# Nanobody variants against a DUF2147 domain-containing protein

The target was a DUF2147 domain-containing protein from Hyphomicrobiales.

Target sequence: MKKIASTMIAIGLLLPGTALSQSTSSILPVLNGAYAPAEGGCEAAAAAFIYVEDKGIGANKTAGKVLSVKRDGGSFILDVLWIEAGSDEADGDRDTVRIDVKDDRSFFFSNTASKKTLMRWCS

Starting nanobody, numbered sequentially: QLQLVESGGGLVQAGGSLRLSCTASGSTYFMGWFRQGPGKEREFVAYINLYYGDTYYADSVKGRFTISRDNAKNTLYLQMNSLKSEDTAVYYCAANTKRVNPEYVWGKGTRVTVSS

The predicted pose of the binder on its target:
């Protein structure tokens, strides 16, 4: 049996937070990473964090599968399926998330549950 | 509109204990405590996910403060032991109302003064 030992380690895996935390999401013009409400700062527990990923968003113990993205003027309207950790996608909760981008490290977040909340990049 | 009402603040000597309470007027998903000392910015103290029960503490209070809840009374507690003068602050109850809702709802605060 032949071995395929194509091990590509050495690449880009250098310093924590170098490439990934400085890369821009492909769905929003903001850095990937953890965002916290500006009121309360970045030392808060992860309870209030929103995570921006290349093709998705997240919250504490919750993955957000982005089903669609629509631009409404200077805003991004996301159709999101929220899936709690340990749950199946079929048990997810649909939500509409509005992102009003302020700069590449901050945005206003709102959904059906919240007023507009200023979020700032933490890491 | 969700309202949070704190109580239990007061004057206590260093090394002493106090217990803060916060009663919520409606449903919450996360609850916790922030504090603001004289001339300082508001800082995180402790938080609890009311659904999963996970707790989170600032390093400065770990081992001294304990957050807990009474679901039947919709009340959050902060037990503060081994109090230090650096713990002097106005303590604010904070809550998030849904699993995905980063907006904080704040109480009015309760003052804690730790004398040496």
């Amino acid at each position: 049996m032949k071995k395929i030992a194509s091990t590509m380690i050495a690449i880009g895996l250098l310093l924590p937070g170098t490439a990934l935390s400085q890369s821009t999401s492909s769905i929003l013009p903001v850095l990937n990473g953890a965002y916290a409400p500006a009121e309360g700062g970045c030392e808060a527990a992860a309870a209030a964090f929103i995570y921006v990923e290349d093709k998705g968003i997240g919250a504490n113990k919750t993955a957000g599968k982005v089903l669609s993205v629509k631009r409404d003027g200077g805003s991004f309207i996301l159709d999101v399926l929220w899936i709690e950790a340990g749950s199946d996608e079929a048990d997810g909760d649909r939500d509409t998330v509005r992102i009003d981008v302020k700069d590449d490290r901050s945005f206003f977040f709102s959904n059906t549950a919240s007023k507009k909340t200023l979020m700032r990049w933490c890491s | 509109q969700l309202q949070l009402v704190e109580s239990g603040g007061g004057l206590v000597q260093a090394g002493g204990s106090l217990r803060l309470s916060c009663t919520a007027s409606g449903s919450t998903y996360f609850m916790g405590w922030f504090r603001q000392g004289p001339g300082k910015e508001r800082e995180f103290v402790a938080y609890i996910n009311l659904y999963y029960g996970d707790t989170y503490y600032a390093d400065s209070v770990k081992g001294r403060f304990t957050i807990s809840r009474d679901n039947a009374k919709n009340t959050l507690y902060l037990q503060m032991n081994s109090l230090k003068s650096e713990d002097t602050a106005v303590y604010y109850c904070a809550a998030n109302t849904k699993r995905v809702n980063p907006e904080y709802v704040w109480g009015k605060g309760t003052r804690v003064t730790v004398s040496s």

All structures were generated by computer, and the effects on binding were predicted from them rather than measured.

## 1. Tyr29→His

The binder's Tyr29, which only grazed the target's Glu84, was replaced by histidine. The modelled interaction became much weaker, and the starting design was retained. The variant could not be placed reliably on the target, and so slight an original contact does not explain the loss.

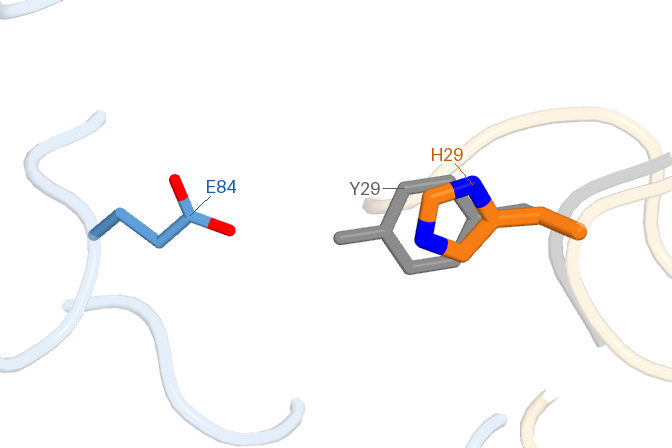
Tyr29→His near target Glu84, with the old side chain in gray, the new one in orange and the target in blue. Each close-up shows one of several predicted models, with close polar atoms joined by dashes; a bond that most other predictions lack is treated as absent in the text.

## 2. Glu103→His

Histidine replaced the binder's Glu103, which lay against target Lys115 and hydrogen-bonded to its backbone. This strengthened the modelled interaction, and the mutation was carried forward. His103 still touched Lys115 but lacked the hydrogen bond. Elsewhere, binder Arg42 lost its salt bridge to target Glu39, and binder Arg99 its packing against target Thr62. These losses do not account for the gain.

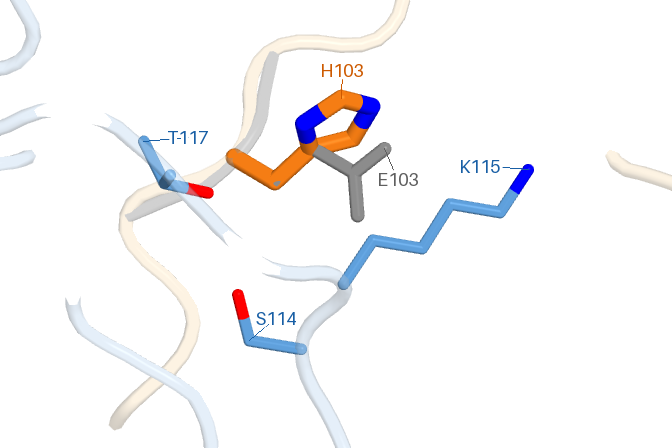
Glu103→His with target Ser114, Lys115 and Thr117.

## 3. Tyr104→Lys

The binder's Tyr104, resting against target Pro37 and Ala48, was changed to lysine. The modelled interaction was far weaker than in the best design so far. No dependable arrangement of the complex emerged. A flexible, charged chain was probably a poor substitute for a ring on this nonpolar patch.

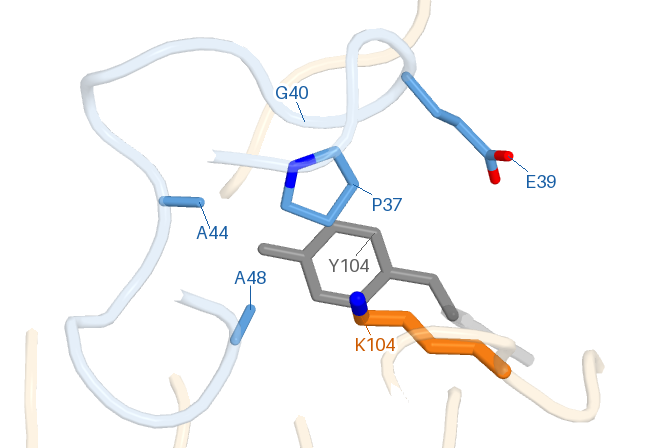
Tyr104→Lys with target Pro37, Glu39, Gly40, Ala44 and Ala48.

## 4. Asp54→Gln

Asp54 of the binder formed a salt bridge with target Lys61. Exchanging it for glutamine greatly weakened the modelled interaction. Gln54 hardly reached Lys61, and binder Phe30 lost its contact with target Asn60. A neutral amide cannot form an ion pair, which suggests that the negative charge mattered here.

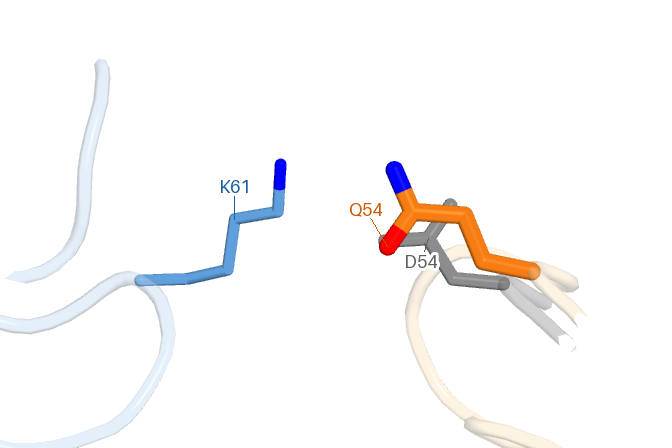
Asp54→Gln beside target Lys61.

## 5. Tyr104→Trp

Tryptophan took the place of binder Tyr104, whose ring lay on target Pro37 and Ala48. The result was a much weaker modelled interaction. Trp104 kept the contact with Ala48 but not with Pro37, so the larger ring system apparently fitted the patch less well.

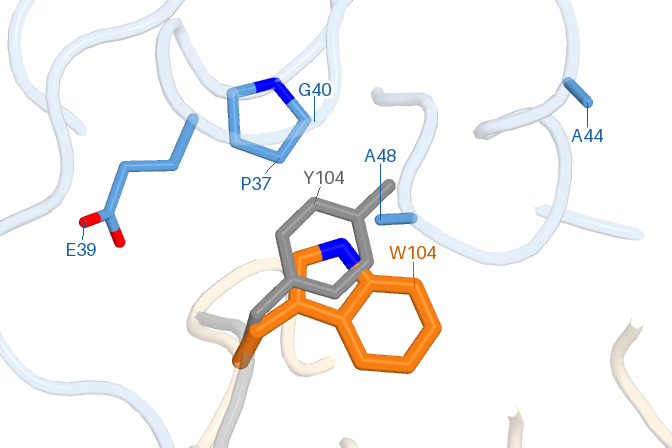
Tyr104→Trp with target Pro37, Glu39, Gly40, Ala44 and Ala48.

## 6. Tyr52→Trp

The binder's Tyr52, which leaned against target Lys61, was mutated to tryptophan. The modelled interaction weakened sharply. Trp52 touched both Lys61 and Glu84 of the target, so lost packing was not an evident cause. The tyrosine had hydrogen-bonded to Glu84 in the starting design, and its hydroxyl may have suited this polar site.

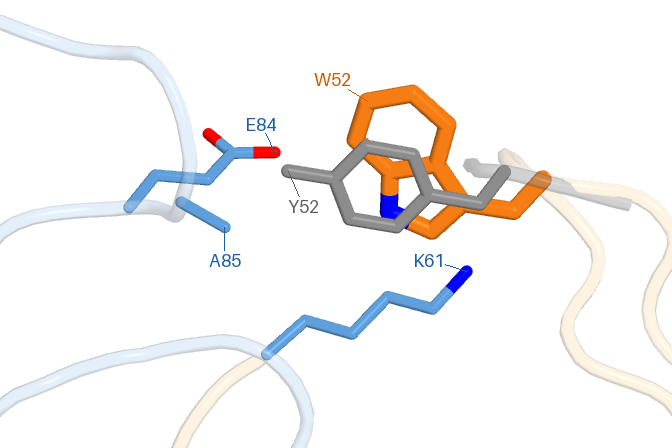
Tyr52→Trp with target Lys61, Glu84 and Ala85.

## 7. Tyr47→Phe

This mutation removed the hydroxyl from binder Tyr47, which contacted target Ala45 and Ala47. The variant had a weaker modelled interaction than the best design so far. Phe47 touched only Ala47. The reduced coverage may have been responsible, even though a close approach of like charges, binder Glu43 and target Glu43, also disappeared.

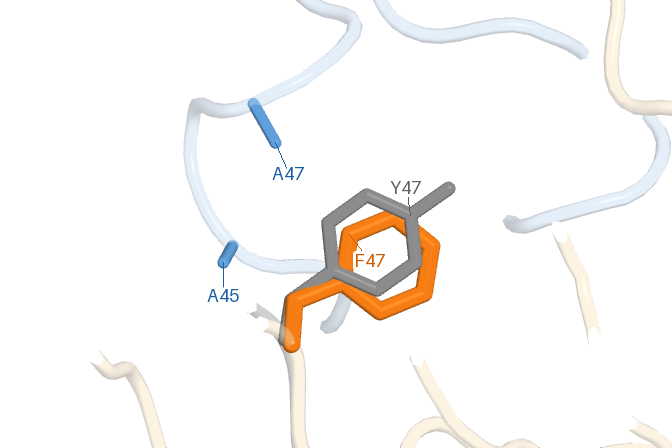
Tyr47→Phe beside target Ala45 and Ala47.

## 8. Asn101→Glu

The binder's Asn101 hydrogen-bonded to the backbone of target Ala113 and to target Ser114, against which it also rested. With glutamate in its place, the modelled interaction was far weaker. The binder's position became uncertain, perhaps because a longer, charged side chain could not be accommodated so near the target's backbone.

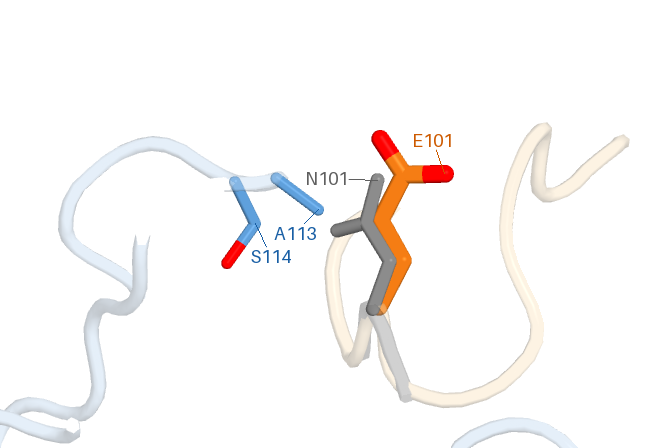
Asn101→Glu beside target Ala113 and Ser114.

## 9. Pro102→Val

Valine was substituted for binder Pro102, which sat against a hydrophobic cluster of target Ile50, Phe109 and Met119. A large weakening of the modelled interaction followed, and no reliable binding geometry was found. Since valine is also nonpolar, the site probably depended on proline's compact ring or on its restraint of the loop backbone.

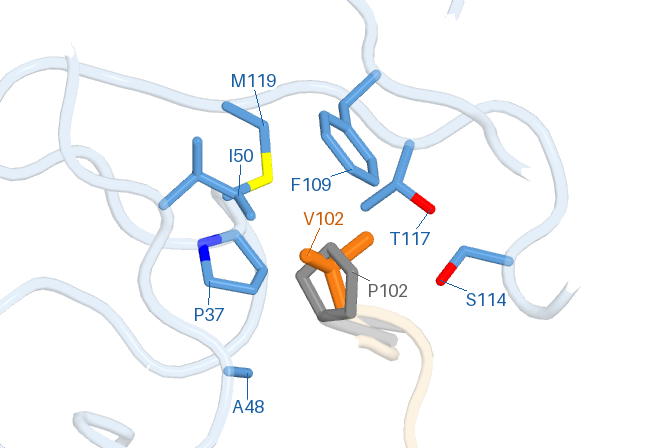
Pro102→Val among target residues including Ile50, Phe109 and Met119.

## 10. Asn101→Ser

Binder Asn101, with its hydrogen bonds to target Ala113 and Ser114, was shortened to serine. The modelled interaction grew stronger, and this variant, which also carried His103, became the best design so far. Ser101 only brushed those target residues, but binder His103 gained a backbone hydrogen bond to Ser114, and the Glu43 residues of the two chains were no longer close. The smaller side chain may have let the loop settle more favorably.

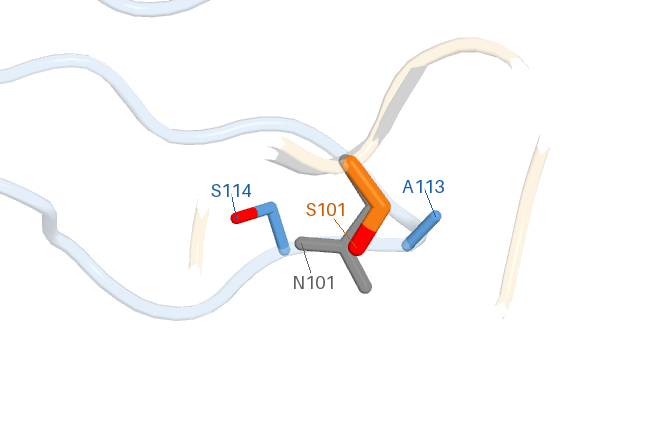
Asn101→Ser beside target Ala113 and Ser114.

## 11. Phe30→Ala

The binder's Phe30, whose ring met target Ala47 and Asn60, was cut back to alanine. The modelled interaction strengthened, and Ala30 was carried forward with Ser101 and His103.

Ala30 itself scarcely reached Ala47. However, binder Tyr29 gained a hydrogen bond to Asn60, and binder Ser101 gained one to the backbone of target Ala113. Binder Arg99 regained contact with target Thr62 while losing a salt bridge to target Asp93. Removing the ring probably gave neighboring residues room to engage the target.

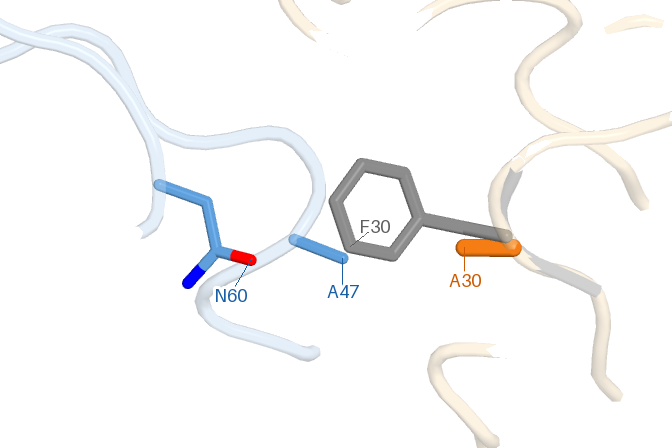
Phe30→Ala beside target Ala47 and Asn60.

## 12. Tyr47→Val

Valine replaced binder Tyr47, which spanned target Ala45 and Ala47. This made the modelled interaction weaker. Val47 reached only Ala45, and the binder also lost the Asp54 salt bridge to target Lys61 and the Ser101 hydrogen bond to target Ala113. Phenylalanine and valine each gave up a different alanine, suggesting that tyrosine's advantage lay in covering both.

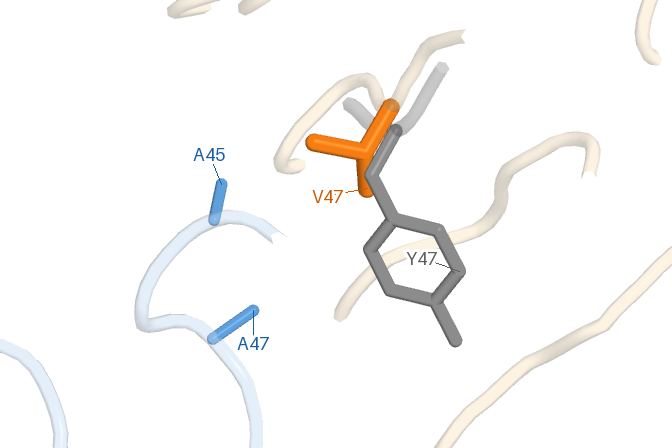
Tyr47→Val beside target Ala45 and Ala47.

## 13. Arg99→Tyr

Arg99 of the binder lay along target Thr62 and Glu84 and formed a salt bridge with the latter. When it became tyrosine, the modelled interaction weakened. Tyr99 kept that packing, added target Trp82 and hydrogen-bonded to target Asp93. These gains apparently did not repay the loss of the salt bridge and of the hydrogen bonds from binder Tyr29 and Tyr52 to target Asn60 and Glu84, respectively.

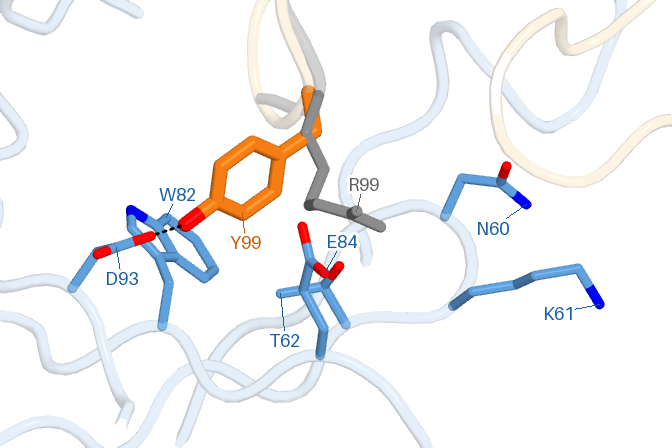
Arg99→Tyr among target residues including Thr62, Trp82, Glu84 and Asp93.

## 14. Tyr104→Asn

Binder Tyr104, by now touching target Gly40 as well as Pro37 and Ala48, was changed to asparagine. The modelled interaction was much weaker, and the complex could not be predicted with confidence. A short polar side chain presumably left bare the surface that the ring had covered.

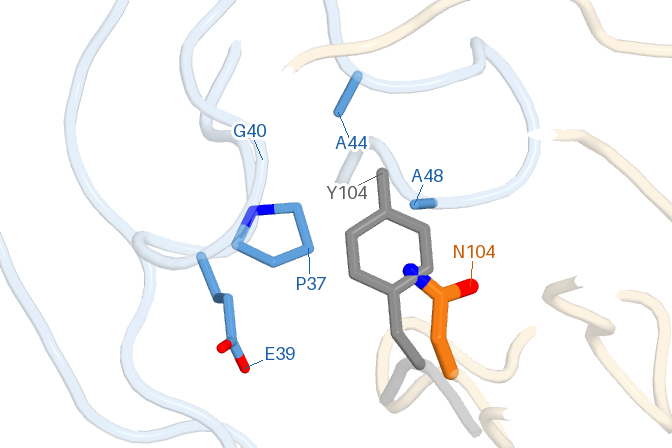
Tyr104→Asn with target Pro37, Glu39, Gly40, Ala44 and Ala48.

## 15. Tyr104→Phe

Phenylalanine was put in place of binder Tyr104, over target Pro37, Gly40 and Ala48. The modelled interaction came out weaker than in the best design so far. Phe104 touched the same residues, so the contacts leave the difference unexplained. The hydroxyl seems to have contributed, although it had no identified hydrogen-bond partner on the target.

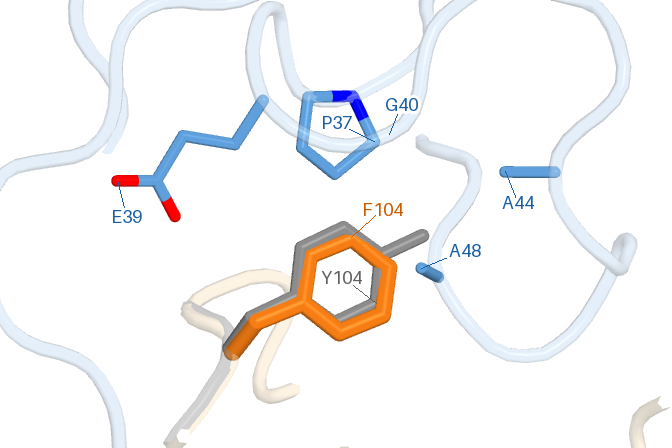
Tyr104→Phe with target Pro37, Glu39, Gly40, Ala44 and Ala48.

## 16. His103→Glu

The binder's His103, which contacted target Lys115 and made a backbone hydrogen bond to target Ser114, was returned to glutamate. The modelled interaction was essentially unchanged, and histidine stayed. Glu103 kept both contacts and added a hydrogen bond to the Lys115 backbone. Histidine's earlier advantage may have depended on its surroundings, since binder positions 30 and 101 had changed in the meantime.

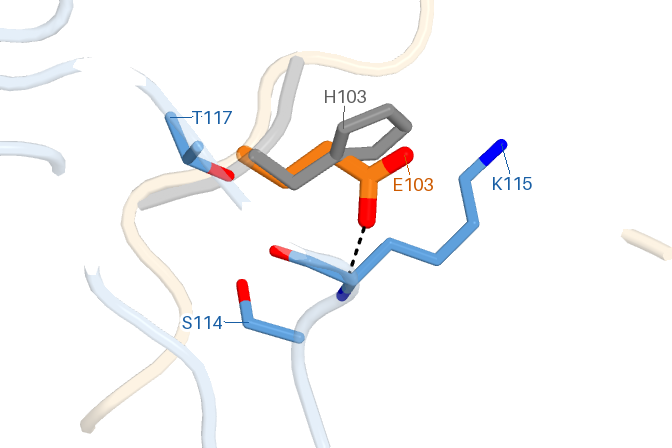
His103→Glu with target Ser114, Lys115 and Thr117.

## 17. Ala30→Trp

Binder Ala30, in marginal contact with target Ala47, was enlarged to tryptophan. The modelled interaction became far weaker. Trp30 rested on Ala47, but binder Tyr29 and Asn49 lost their hydrogen bonds to target Asn60, and binder Tyr56 parted from target Ala45. As with phenylalanine, bulk here seemed to buy a local contact at the expense of others.

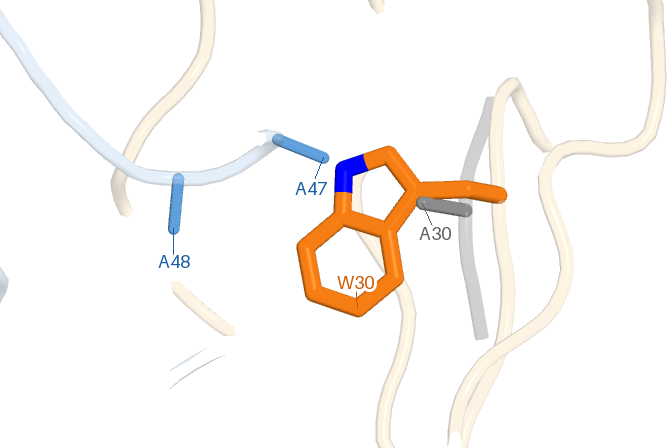
Ala30→Trp beside target Ala47 and Ala48.

## 18. Ser101→Phe

Ser101 of the binder hydrogen-bonded to the backbone of target Ala113. Mutating it to phenylalanine weakened the modelled interaction greatly. Phe101 lay against target Ala113 and Ser114 without that bond. Binder Arg99 regained its salt bridge to target Asp93, but binder Tyr29 and Asn49 lost their bonds to target Asn60, and binder Phe44 lost contact with target Ala45. The large ring probably shifted the binder on the target.

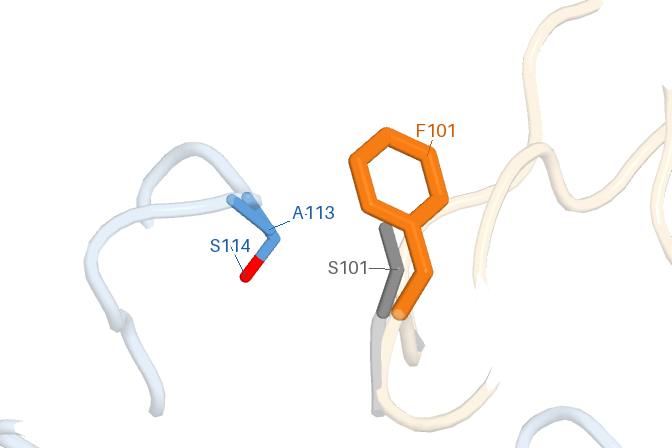
Ser101→Phe beside target Ala113 and Ser114.

## The best design and what the target favors

The best design overall was variant 11, carrying Phe30→Ala + Asn101→Ser + Glu103→His. Its modelled interaction was far stronger than that of the starting design, and its interface was predicted with confidence.

Final sequence: QLQLVESGGGLVQAGGSLRLSCTASGSTYAMGWFRQGPGKEREFVAYINLYYGDTYYADSVKGRFTISRDNAKNTLYLQMNSLKSEDTAVYYCAANTKRVSPHYVWGKGTRVTVSS

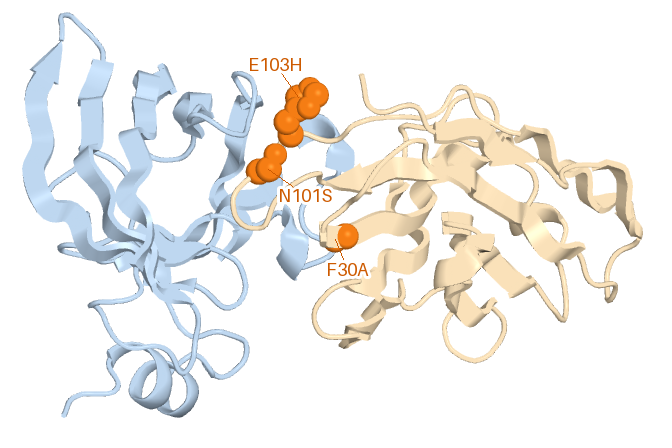
The final complex, with the target in pale blue, the binder in pale orange and the side chains that differ from the start as orange spheres.

The predictions favor an interface built around binder residues 99 to 104. Its nonpolar contacts come from Pro102 against target Ile50, Phe109 and Met119, and from Tyr104 over target Pro37, Gly40 and Ala48. Shape appears to matter at both, since even chemically similar replacements weakened the modelled interaction. Binder Val100, against target Ala59 and Trp82, and binder Trp106, bonded to target Glu39, also take part but were not varied.

Around this loop, the predictions favor complementary charges: binder Asp54 opposite target Lys61, and binder Arg99 opposite target Glu84. They also favor tyrosine at binder position 47, spanning target Ala45 and Ala47, and at positions 29 and 52, where it can hydrogen-bond to target Asn60 and Glu84. Position 103 accepts histidine or glutamate about equally in the final design.

Small side chains are preferred at binder positions 30 and 101: alanine at the first and a hydrogen-bonding serine at the second. The changes to avoid are bulk at either site, glutamate at 101, removal of the charges at 54 and 99, and replacement of Pro102 or Tyr104. In these models, a side chain that touched more of the target was often less useful than one that left its neighbors' contacts intact.